Side-chain replacements in a minibinder against TsaE

The target is the tRNA threonylcarbamoyladenosine biosynthesis protein TsaE from a Bacillota bacterium: MEAYFTSESLKQTQELAASLTPLLRPGDTLVLTGAMGAGKTHFVQALLAPICPGQLVQSPTFSLVNIYQAPQFSVFHVDFYRLNSEAELWAAGWEDYLDTTGLLLIEWGLRFPTALPLDYLQIELVATGESSRRLLLSPLGARGEQLKEEWLNAVASH

The starting binder has 66 residues: MSDEFDSDAKPLAIRVNDPDGGTKTRFVVPRLDSEEKREEFRRGLREAIAEVRENIERRQRERRRR

Predicted structure:
Amino acid sequence: MEAYFTSESLKQTQELAASLTPLLRPGDTLVLTGAMGAGKTHFVQALLAPICPGQLVQSPTFSLVNIYQAPQFSVFHVDFYRLNSEAELWAAGWEDYLDTTGLLLIEWGLRFPTALPLDYLQIELVATGESSRRLLLSPLGARGEQLKEEWLNAVASH
Amino acid sequence: MSDEFDSDAKPLAIRVNDPDGGTKTRFVVPRLDSEEKREEFRRGLREAIAEVRENIERRQRERRRR
């Protein structure tokens, strides 16, 4: 069964993102998809606010990568949007990200699906109104499934 | 439309953010159009990853000793 959240406001979307943060572990990958303006970077800002306070979270669209420092791990915030090919991704050192024990946050990650890790949780942000969103959850691999289930349980316990 | 990064619109950068709010930005030339430029960017990335990992581990050791 497809899993998703609905959100009626920016605040609710931020609360959903922040509820995921304590469930993240080193080595986790989130793949963020959705149209331009759907709120992918705002989701990341809310996700990282609890563990990267005071750090400037910006869209990496005009850079390849922004790196943040959480207390227990590195966070790699990457955007595939401007890459012209998977070959450019590998030429820019993608293999080094995959060997990290940090958190990997990939905007537009399905542009190069064969380059993604074996385990991840995809979160698709779909605008359903000016401030409303639907967040569609699509896991890959055992860790992706576990993270999805933990997040669903965390929100339901609220 | 370019087969590589468009040098007029998007410089390739590695941005590192610190817990105190500081930001370090490393710009590589706007295009990775030679093996030398690609290797320079990859080296910079590896150095940034290693530096951040060591900073986090150092802070973790400091927290345990307090």
């Amino acid at each position: 069964m497809e899993a998703y959240f609905t959100s009626e406001s920016l605040k609710q979307t931020q609360e959903l993102a922040a509820s995921l943060t304590p469930l993240l572990r080193p080595g986790d990958t989130l793949v963020l998809t959705g149209a331009m303006g759907a709120g992918k970077t705002h989701f990341v800002q809310a996700l990282l606010a609890p563990i990267c306070p005071g750090q400037l979270v910006q869209s990496p669209t005009f850079s390849l990568v922004n790196i943040y420092q959480a207390p227990q791990f590195s966070v790699f915030h990457v955007d595939f949007y401007r890459l012209n090919s998977e070959a450019e991704l590998w030429a820019a050192g993608w293999e080094d990200y995959l060997d990290t024990t940090g958190l990997l946050l990939i905007e537009w990650g399905l542009r190069f699906p064969t380059a993604l890790p074996l385990d991840y949780l995809q979160i698709e942000l779909v605008a359903t109104g000016e401030s409303s969103r639907r967040l569609l959850l699509s896991p890959l691999g055992a860790r992706g499934e576990q993270l999805k289930e933990e997040w669903l349980n965390a929100v339901a316990s609220h | 439309m370019s087969d590589e990064f468009d040098s007029d619109a998007k410089p390739l950068a590695i941005r590192v953010n610190d817990p105190d709010g500081g930001t370090k930005t490393r710009f590589v030339v706007p295009r990775l159009d030679s093996e030398e430029k690609r290797e320079e960017f990859r080296r910079g990335l590896r150095e940034a990853i290693a530096e951040v990992r060591e900073n986090i581990e150092r802070r973790q050791r400091e927290r345990r000793r307090r």

The binder's first strand pairs with the target strand running from Val65 to Gln69. Its helix lies across target Ala91 to Tyr97, passes Phe76 and Ser74, and reaches the loop at Pro71. All structures and effects on binding described here are computed, not measured in a laboratory. Each step makes replacements in the parent sequence, the best binder so far, and is compared with it.

The first step combines Ile56Gln and Gln60Leu. Ile56 rests on target Gln69, Gln72, Phe73 and Ser74, while Gln60 grazes target Pro71 and Gln72. The variant's predicted affinity sinks below the parent's. Gln56 keeps target Phe73 and hydrogen-bonds to Ser74, and Leu60 finds no lasting contact. The polar bond may not repay the lost packing.

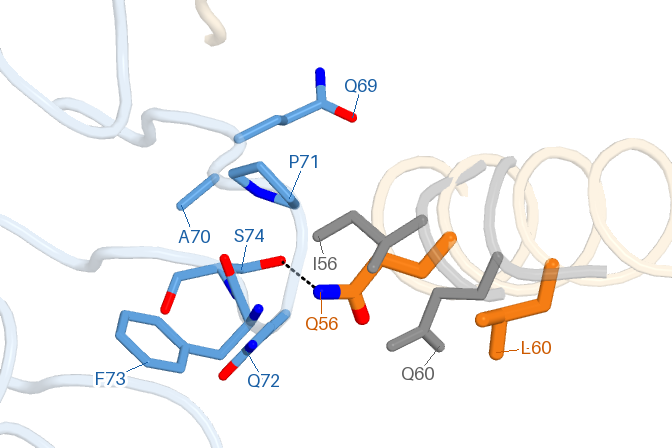
Ile56Gln and Gln60Leu beside target Gln69 to Ser74, with old side chains gray, new ones orange and target residues blue. Each close-up shows one of several predicted models, with close polar atoms joined by dashes; only those that persist from model to model count as bonds in the text.

Thr25Val alters a second-strand residue with no stable target contact. Predicted binding holds. Valine makes none either, which probably explains why the hydroxyl is dispensable. The parent stays, as it does after any tie.

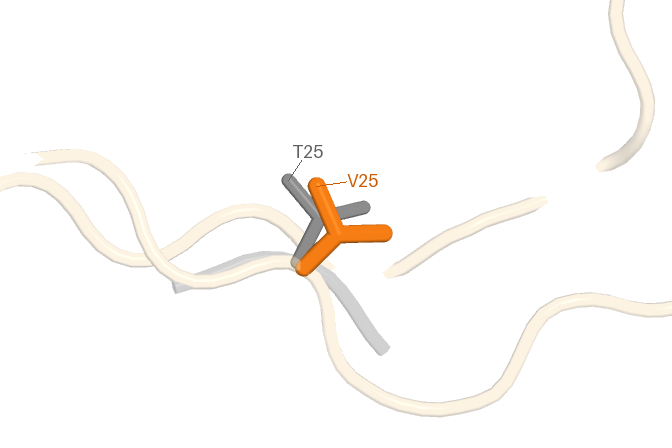
Thr25Val, with no target residue near enough to draw.

Glu4Asn changes a loop residue off the interface, and Val16Ser a strand residue lying against target Ile67. The computed consequence is a large loss, with no reliable placement of the binder. Removing nonpolar cover from target Ile67 is the likelier cause, although the replacements are not separated.

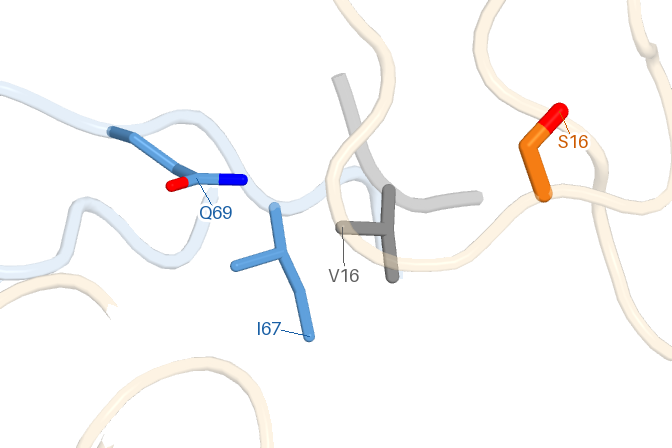
Val16Ser laid onto the earlier pose, near target Ile67 and Gln69.

The next step pairs Leu45Phe with Val52Ser. Leu45 touches target Gly93 and Tyr97, and Val52 touches target Ile67, Gln69 and Ser74. The pair is expected to leave affinity intact. Phe45 reaches target Val65, Ile67, Phe76, Asp96 and Tyr97, while Ser52 leaves Ile67 and hydrogen-bonds to target Ser74. Broader packing at one position may offset thinner packing at the other.

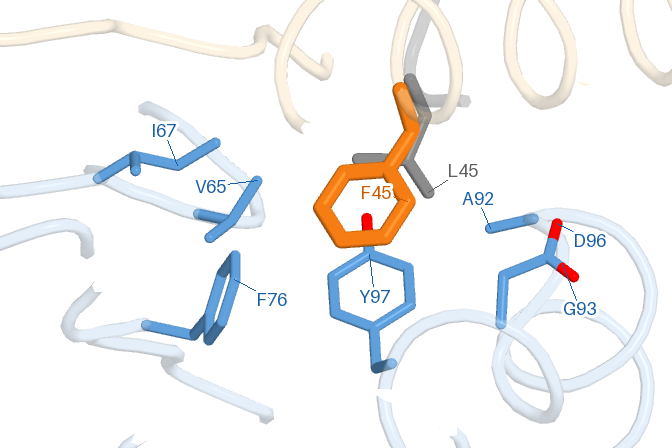
Leu45Phe among target Val65, Ile67, Phe76, Asp96 and Tyr97.

Ala13Ile enlarges a residue resting on target Ser63, and Leu45Arg changes the leucine against target Gly93 and Tyr97. Modelled affinity falls far below the parent's. No dependable complex emerges, and either crowding at the strand or partial burial of a charge could be responsible.

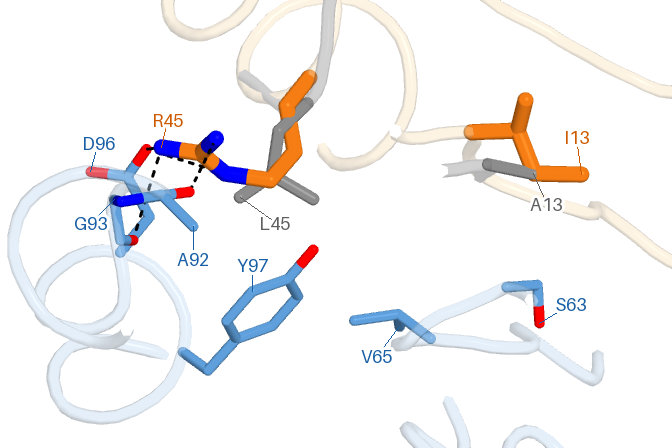
Leu45Arg and Ala13Ile with target Ser63, Val65, Gly93 and Tyr97.

Pro30Glu changes a loop residue without a steady partner, and Arg53Glu a helix residue that skims target Ser74 and Thr100. Predicted binding improves, and both enter the parent sequence. Neither glutamate adds a contact. Elsewhere, the backbone of binder Lys10 gains a hydrogen bond to target Arg82, and binder Asp18 loses its bond to target Gln69. These shifts do not clearly explain the gain.

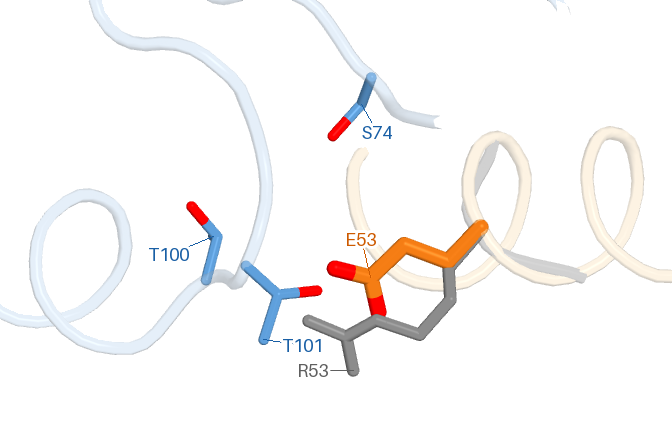
Arg53Glu near target Ser74, Thr100 and Thr101.

Pro19Leu and Leu32Ala replace loop residues touching target Gln69 and Ala92, respectively. The modelled result for complex formation is a loss. Leu19 still meets target Gln69, but Ala32 falls short of the target. Lost nonpolar contact may matter, as may the loss of proline's rigidity.

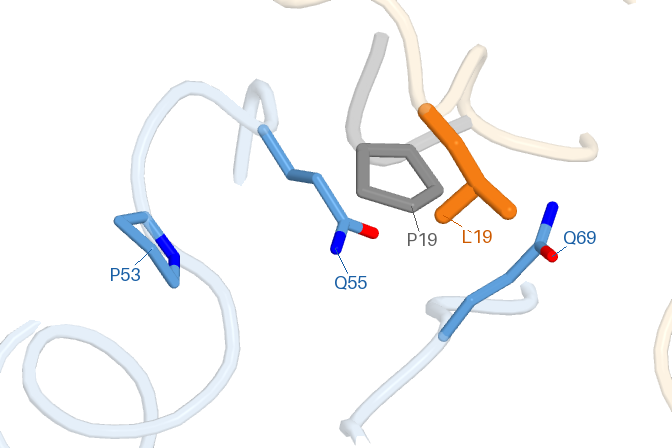
Pro19Leu near target Pro53, Gln55 and Gln69.

Arg46Pro comes with Arg63Lys. Arg46 forms a salt bridge with target Asp96, and Arg63 hydrogen-bonds to the backbone of target Pro71. The pair is expected to lower affinity sharply. The binder cannot be placed with confidence. Proline is the stronger suspect, since it both removes the charge and lacks the amide hydrogen needed within a helix.

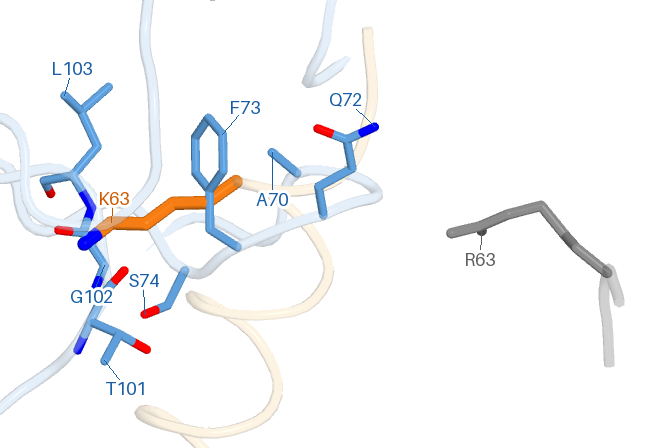
Arg63Lys laid onto the earlier pose, near target Ala70, Gln72, Phe73 and Ser74.

Ile14Trp and Asp18Thr alter the first strand, where Ile14 sits against target Val65 and Asp18 brushes target Gln55 and Gln69. The variant's predicted affinity drops far below the parent's. Thr18 remains marginal, while Trp14 only grazes target Ser63 and Val65, and binder Pro19 and Leu32 lose their packing. The bulky indole probably fits poorly where a compact, strand-favoring residue sat.

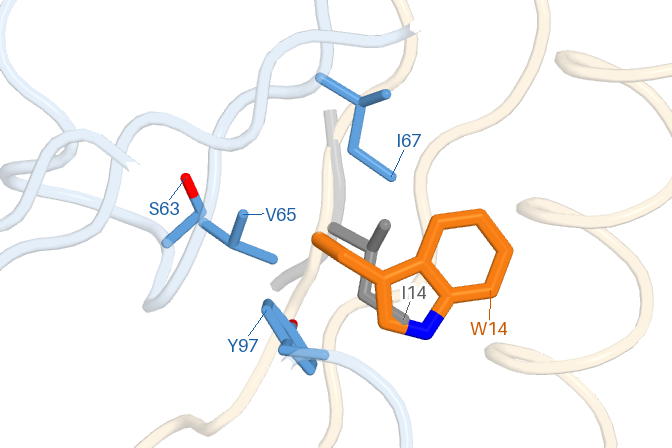
Ile14Trp with target Ser63, Val65, Ile67 and Tyr97.

Phe41Tyr adds a hydroxyl to a ring lying on target Leu64 and Ala92, and Glu53Lys reverses a charge at the fringe of target Ser74 and Thr100. Computed binding is about unchanged. Tyr41 keeps only target Ala92, and Lys53 skims target Ser74. This casts doubt on negative charge at binder position 53 as the source of the earlier gain.

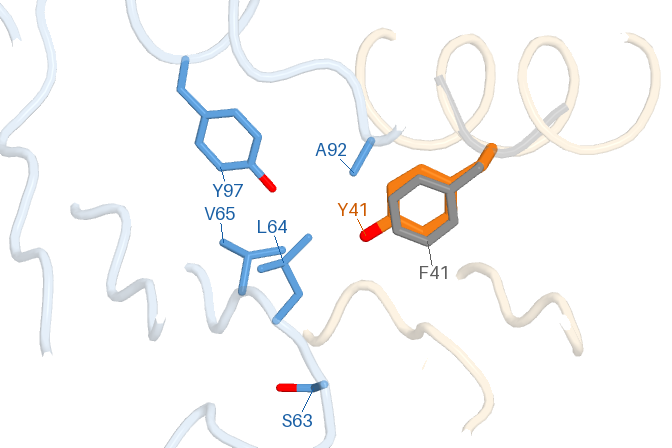
Phe41Tyr with target Leu64, Val65, Ala92 and Tyr97.

Asn17Ala is joined by Gly44Ala. Asn17 touches target Gln55 and Tyr68 and hydrogen-bonds with Ile67 and Gln69, while Gly44 has no regular target contact. The predicted consequence is a gain, and both are carried forward. Ala17 loses the side-chain bond but retains the packing and backbone bonds, and binder Ala13 now pairs with target Val65. Ala44 stays off the target but may steady the helix. Neither replacement can be credited alone.

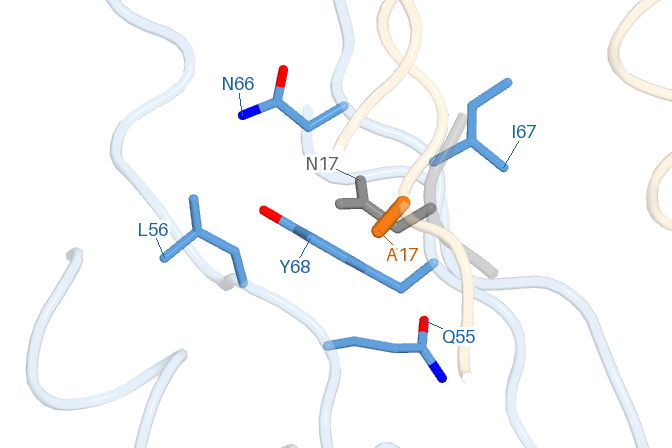
Asn17Ala beside target Gln55, Ile67 and Tyr68.

Lys10Arg changes a loop residue lying against target Phe62 and Arg82. It is expected to leave affinity much as it is. Arg10 loses target Phe62 and sits close to the like charge of target Arg82, so exchanging one cation for another apparently offers little.

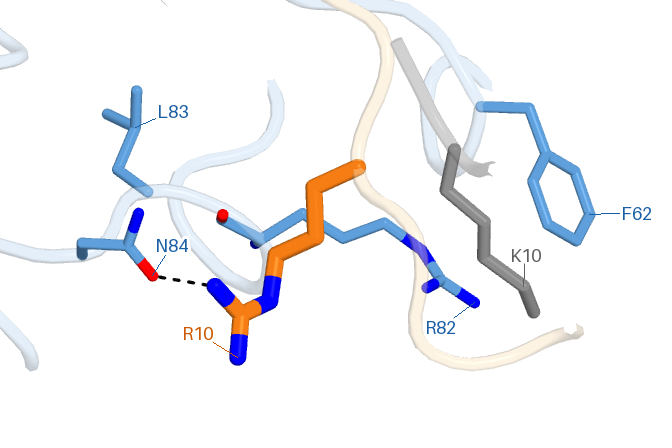
Lys10Arg near target Phe62 and Arg82.

Pro11Glu, at a residue lightly touching target Phe62 and Ser63, accompanies Leu45Arg, at the contact with target Gly93 and Tyr97. Modelled affinity sinks far below the parent's. There is no trustworthy bound arrangement, and the recurrence with a different companion points toward Arg45.

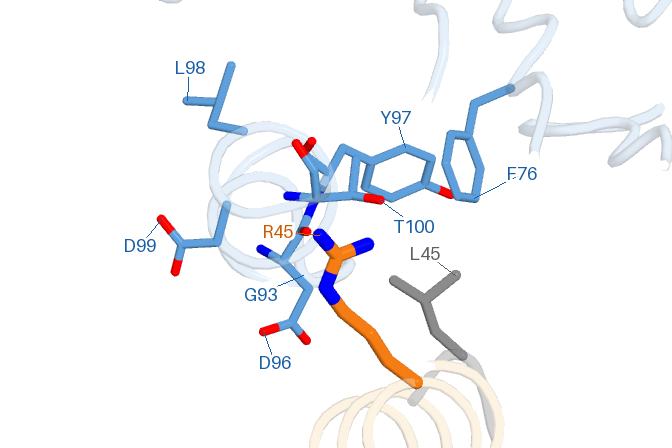
Leu45Arg laid onto the earlier pose, near target Phe76, Gly93, Asp96 and Tyr97.

Leu45Arg next comes with Thr23Leu. Leu45 still rests on target Gly93 and Tyr97, and Thr23 just reaches target Leu56 and Gln58. Predicted binding worsens greatly. Leu23 meets target Gln58 and Asn66, and Arg45 forms a salt bridge with target Asp96. However, binder Arg46 stops packing against that aspartate, and binder Ala13 loses its bond to target Val65. The new bridge probably cannot pay for putting a charge in a largely nonpolar site.

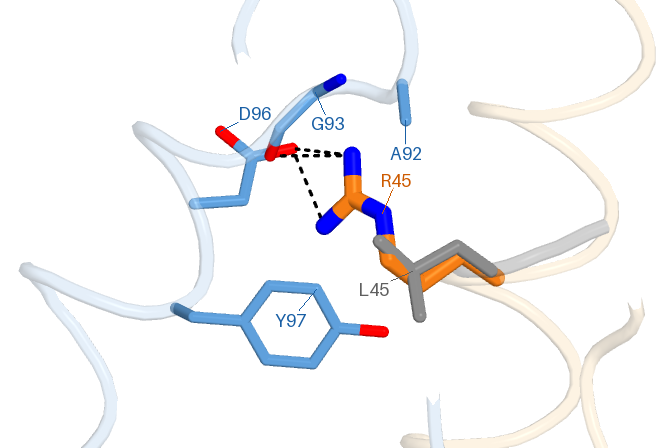
Leu45Arg with target Ala92, Gly93, Asp96 and Tyr97.

Arg42Asp is paired with Ala48Leu. Arg42 hydrogen-bonds to the backbone of target Ala91 and lies on Gly93, while Ala48 grazes target Ile67. The computed effect on binding is a large loss. Leu48 finds no steady partner, and Asp42 gives up the arginine's contacts and sits near target Asp96. Repulsion between the carboxylates plausibly contributes.

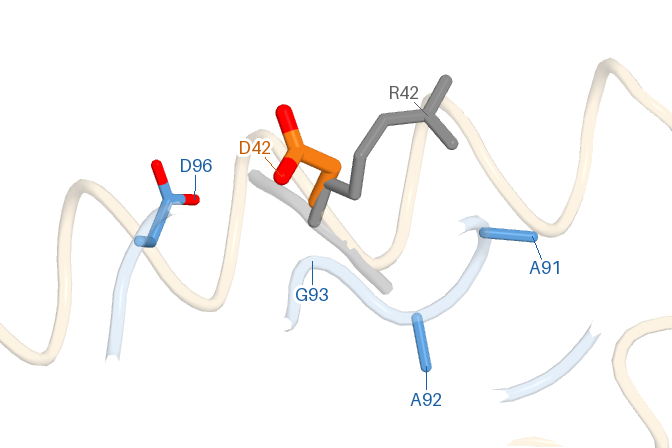
Arg42Asp near target Ala91, Gly93 and Asp96.

Phe27Ala removes a second-strand ring with no persistent target contact. It is expected to raise affinity, and it joins the parent sequence. Ala27 is also off the interface, and binder Arg15 and Val52 lose some packing, so the contacts do not explain the improvement.

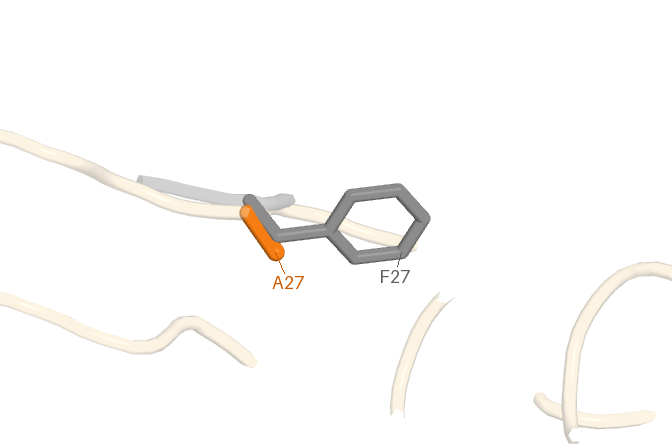
Phe27Ala, with no target residue near enough to draw.

Asp8Glu lengthens a residue that brushes target Arg82, and Arg38Glu reverses the charge of one resting on target Ala91. Predicted affinity stays level with the parent's. Glu8 has no stable contact, while Glu38 still meets target Ala91, suggesting that this contact relies on side-chain carbons more than on charge.

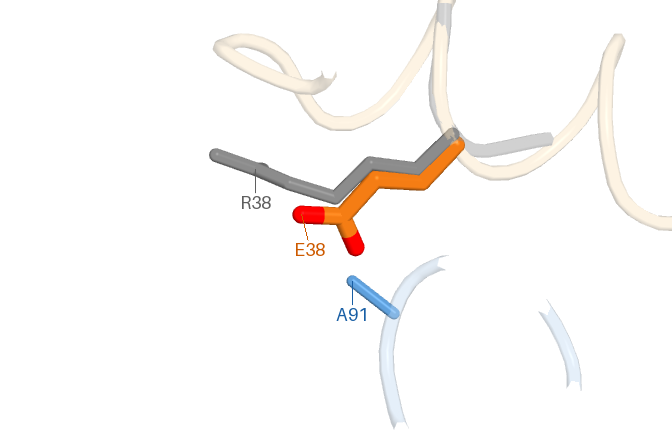
Arg38Glu beside target Ala91.

Ala13Tyr enlarges a residue that touches target Ser63 and shares backbone hydrogen bonds with target Leu64 and Val65. Modelled binding worsens. Tyr13 reaches target Phe62 but loses the Val65 bond, and binder Leu12 leaves target Leu83. Bulk here probably disturbs strand pairing, consistent with the earlier variant containing Ala13Ile.

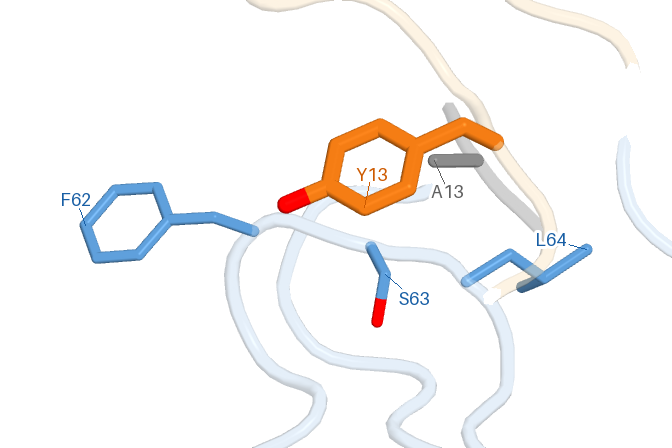
Ala13Tyr with target Phe62, Ser63 and Leu64.

The best design carries Asn17Ala, Phe27Ala, Pro30Glu, Gly44Ala and Arg53Glu. Its interface is modelled with confidence, and it is predicted to bind far better than the starting design: MSDEFDSDAKPLAIRVADPDGGTKTRAVVERLDSEEKREEFRRALREAIAEVEENIERRQRERRRR

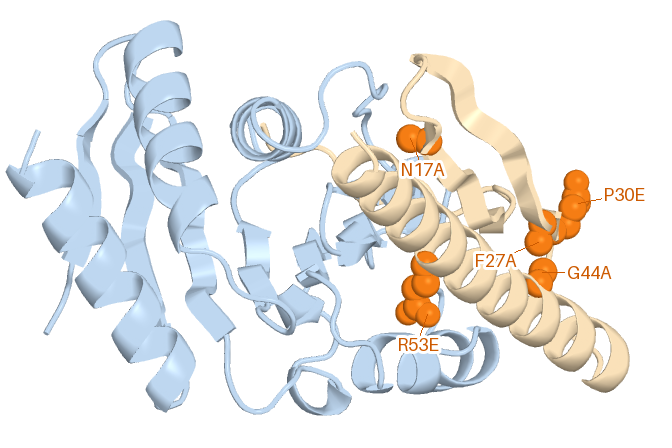
The final complex, with the target pale blue, the binder pale orange and side chains that differ from the start as orange spheres.

The predictions favor a binder whose residues 13 to 17 pair through the backbone with target Leu64 to Gln69. That strand does best with a small residue at 13 and compact nonpolar residues at 14 and 16, facing target Val65 and Ile67. Alanine suffices at 17. In the binder's helix, they favor an aromatic ring at 41, leucine or possibly phenylalanine at 45 against target Tyr97, arginines at 42 and 46 toward the target's Ala91 backbone and Asp96, and isoleucine at 56 by target Phe73. Binder Leu32 adds cover for target Ala92.

The models argue against bulk at binder position 13, tryptophan at 14, serine at 16, an acid at 42, arginine at 45 and proline at 46, although all but the first rest on paired replacements. Positions 10, 25 and 38 appear tolerant. The predicted gains come with the central contacts preserved, mostly through changes at the edge of the interface or away from it.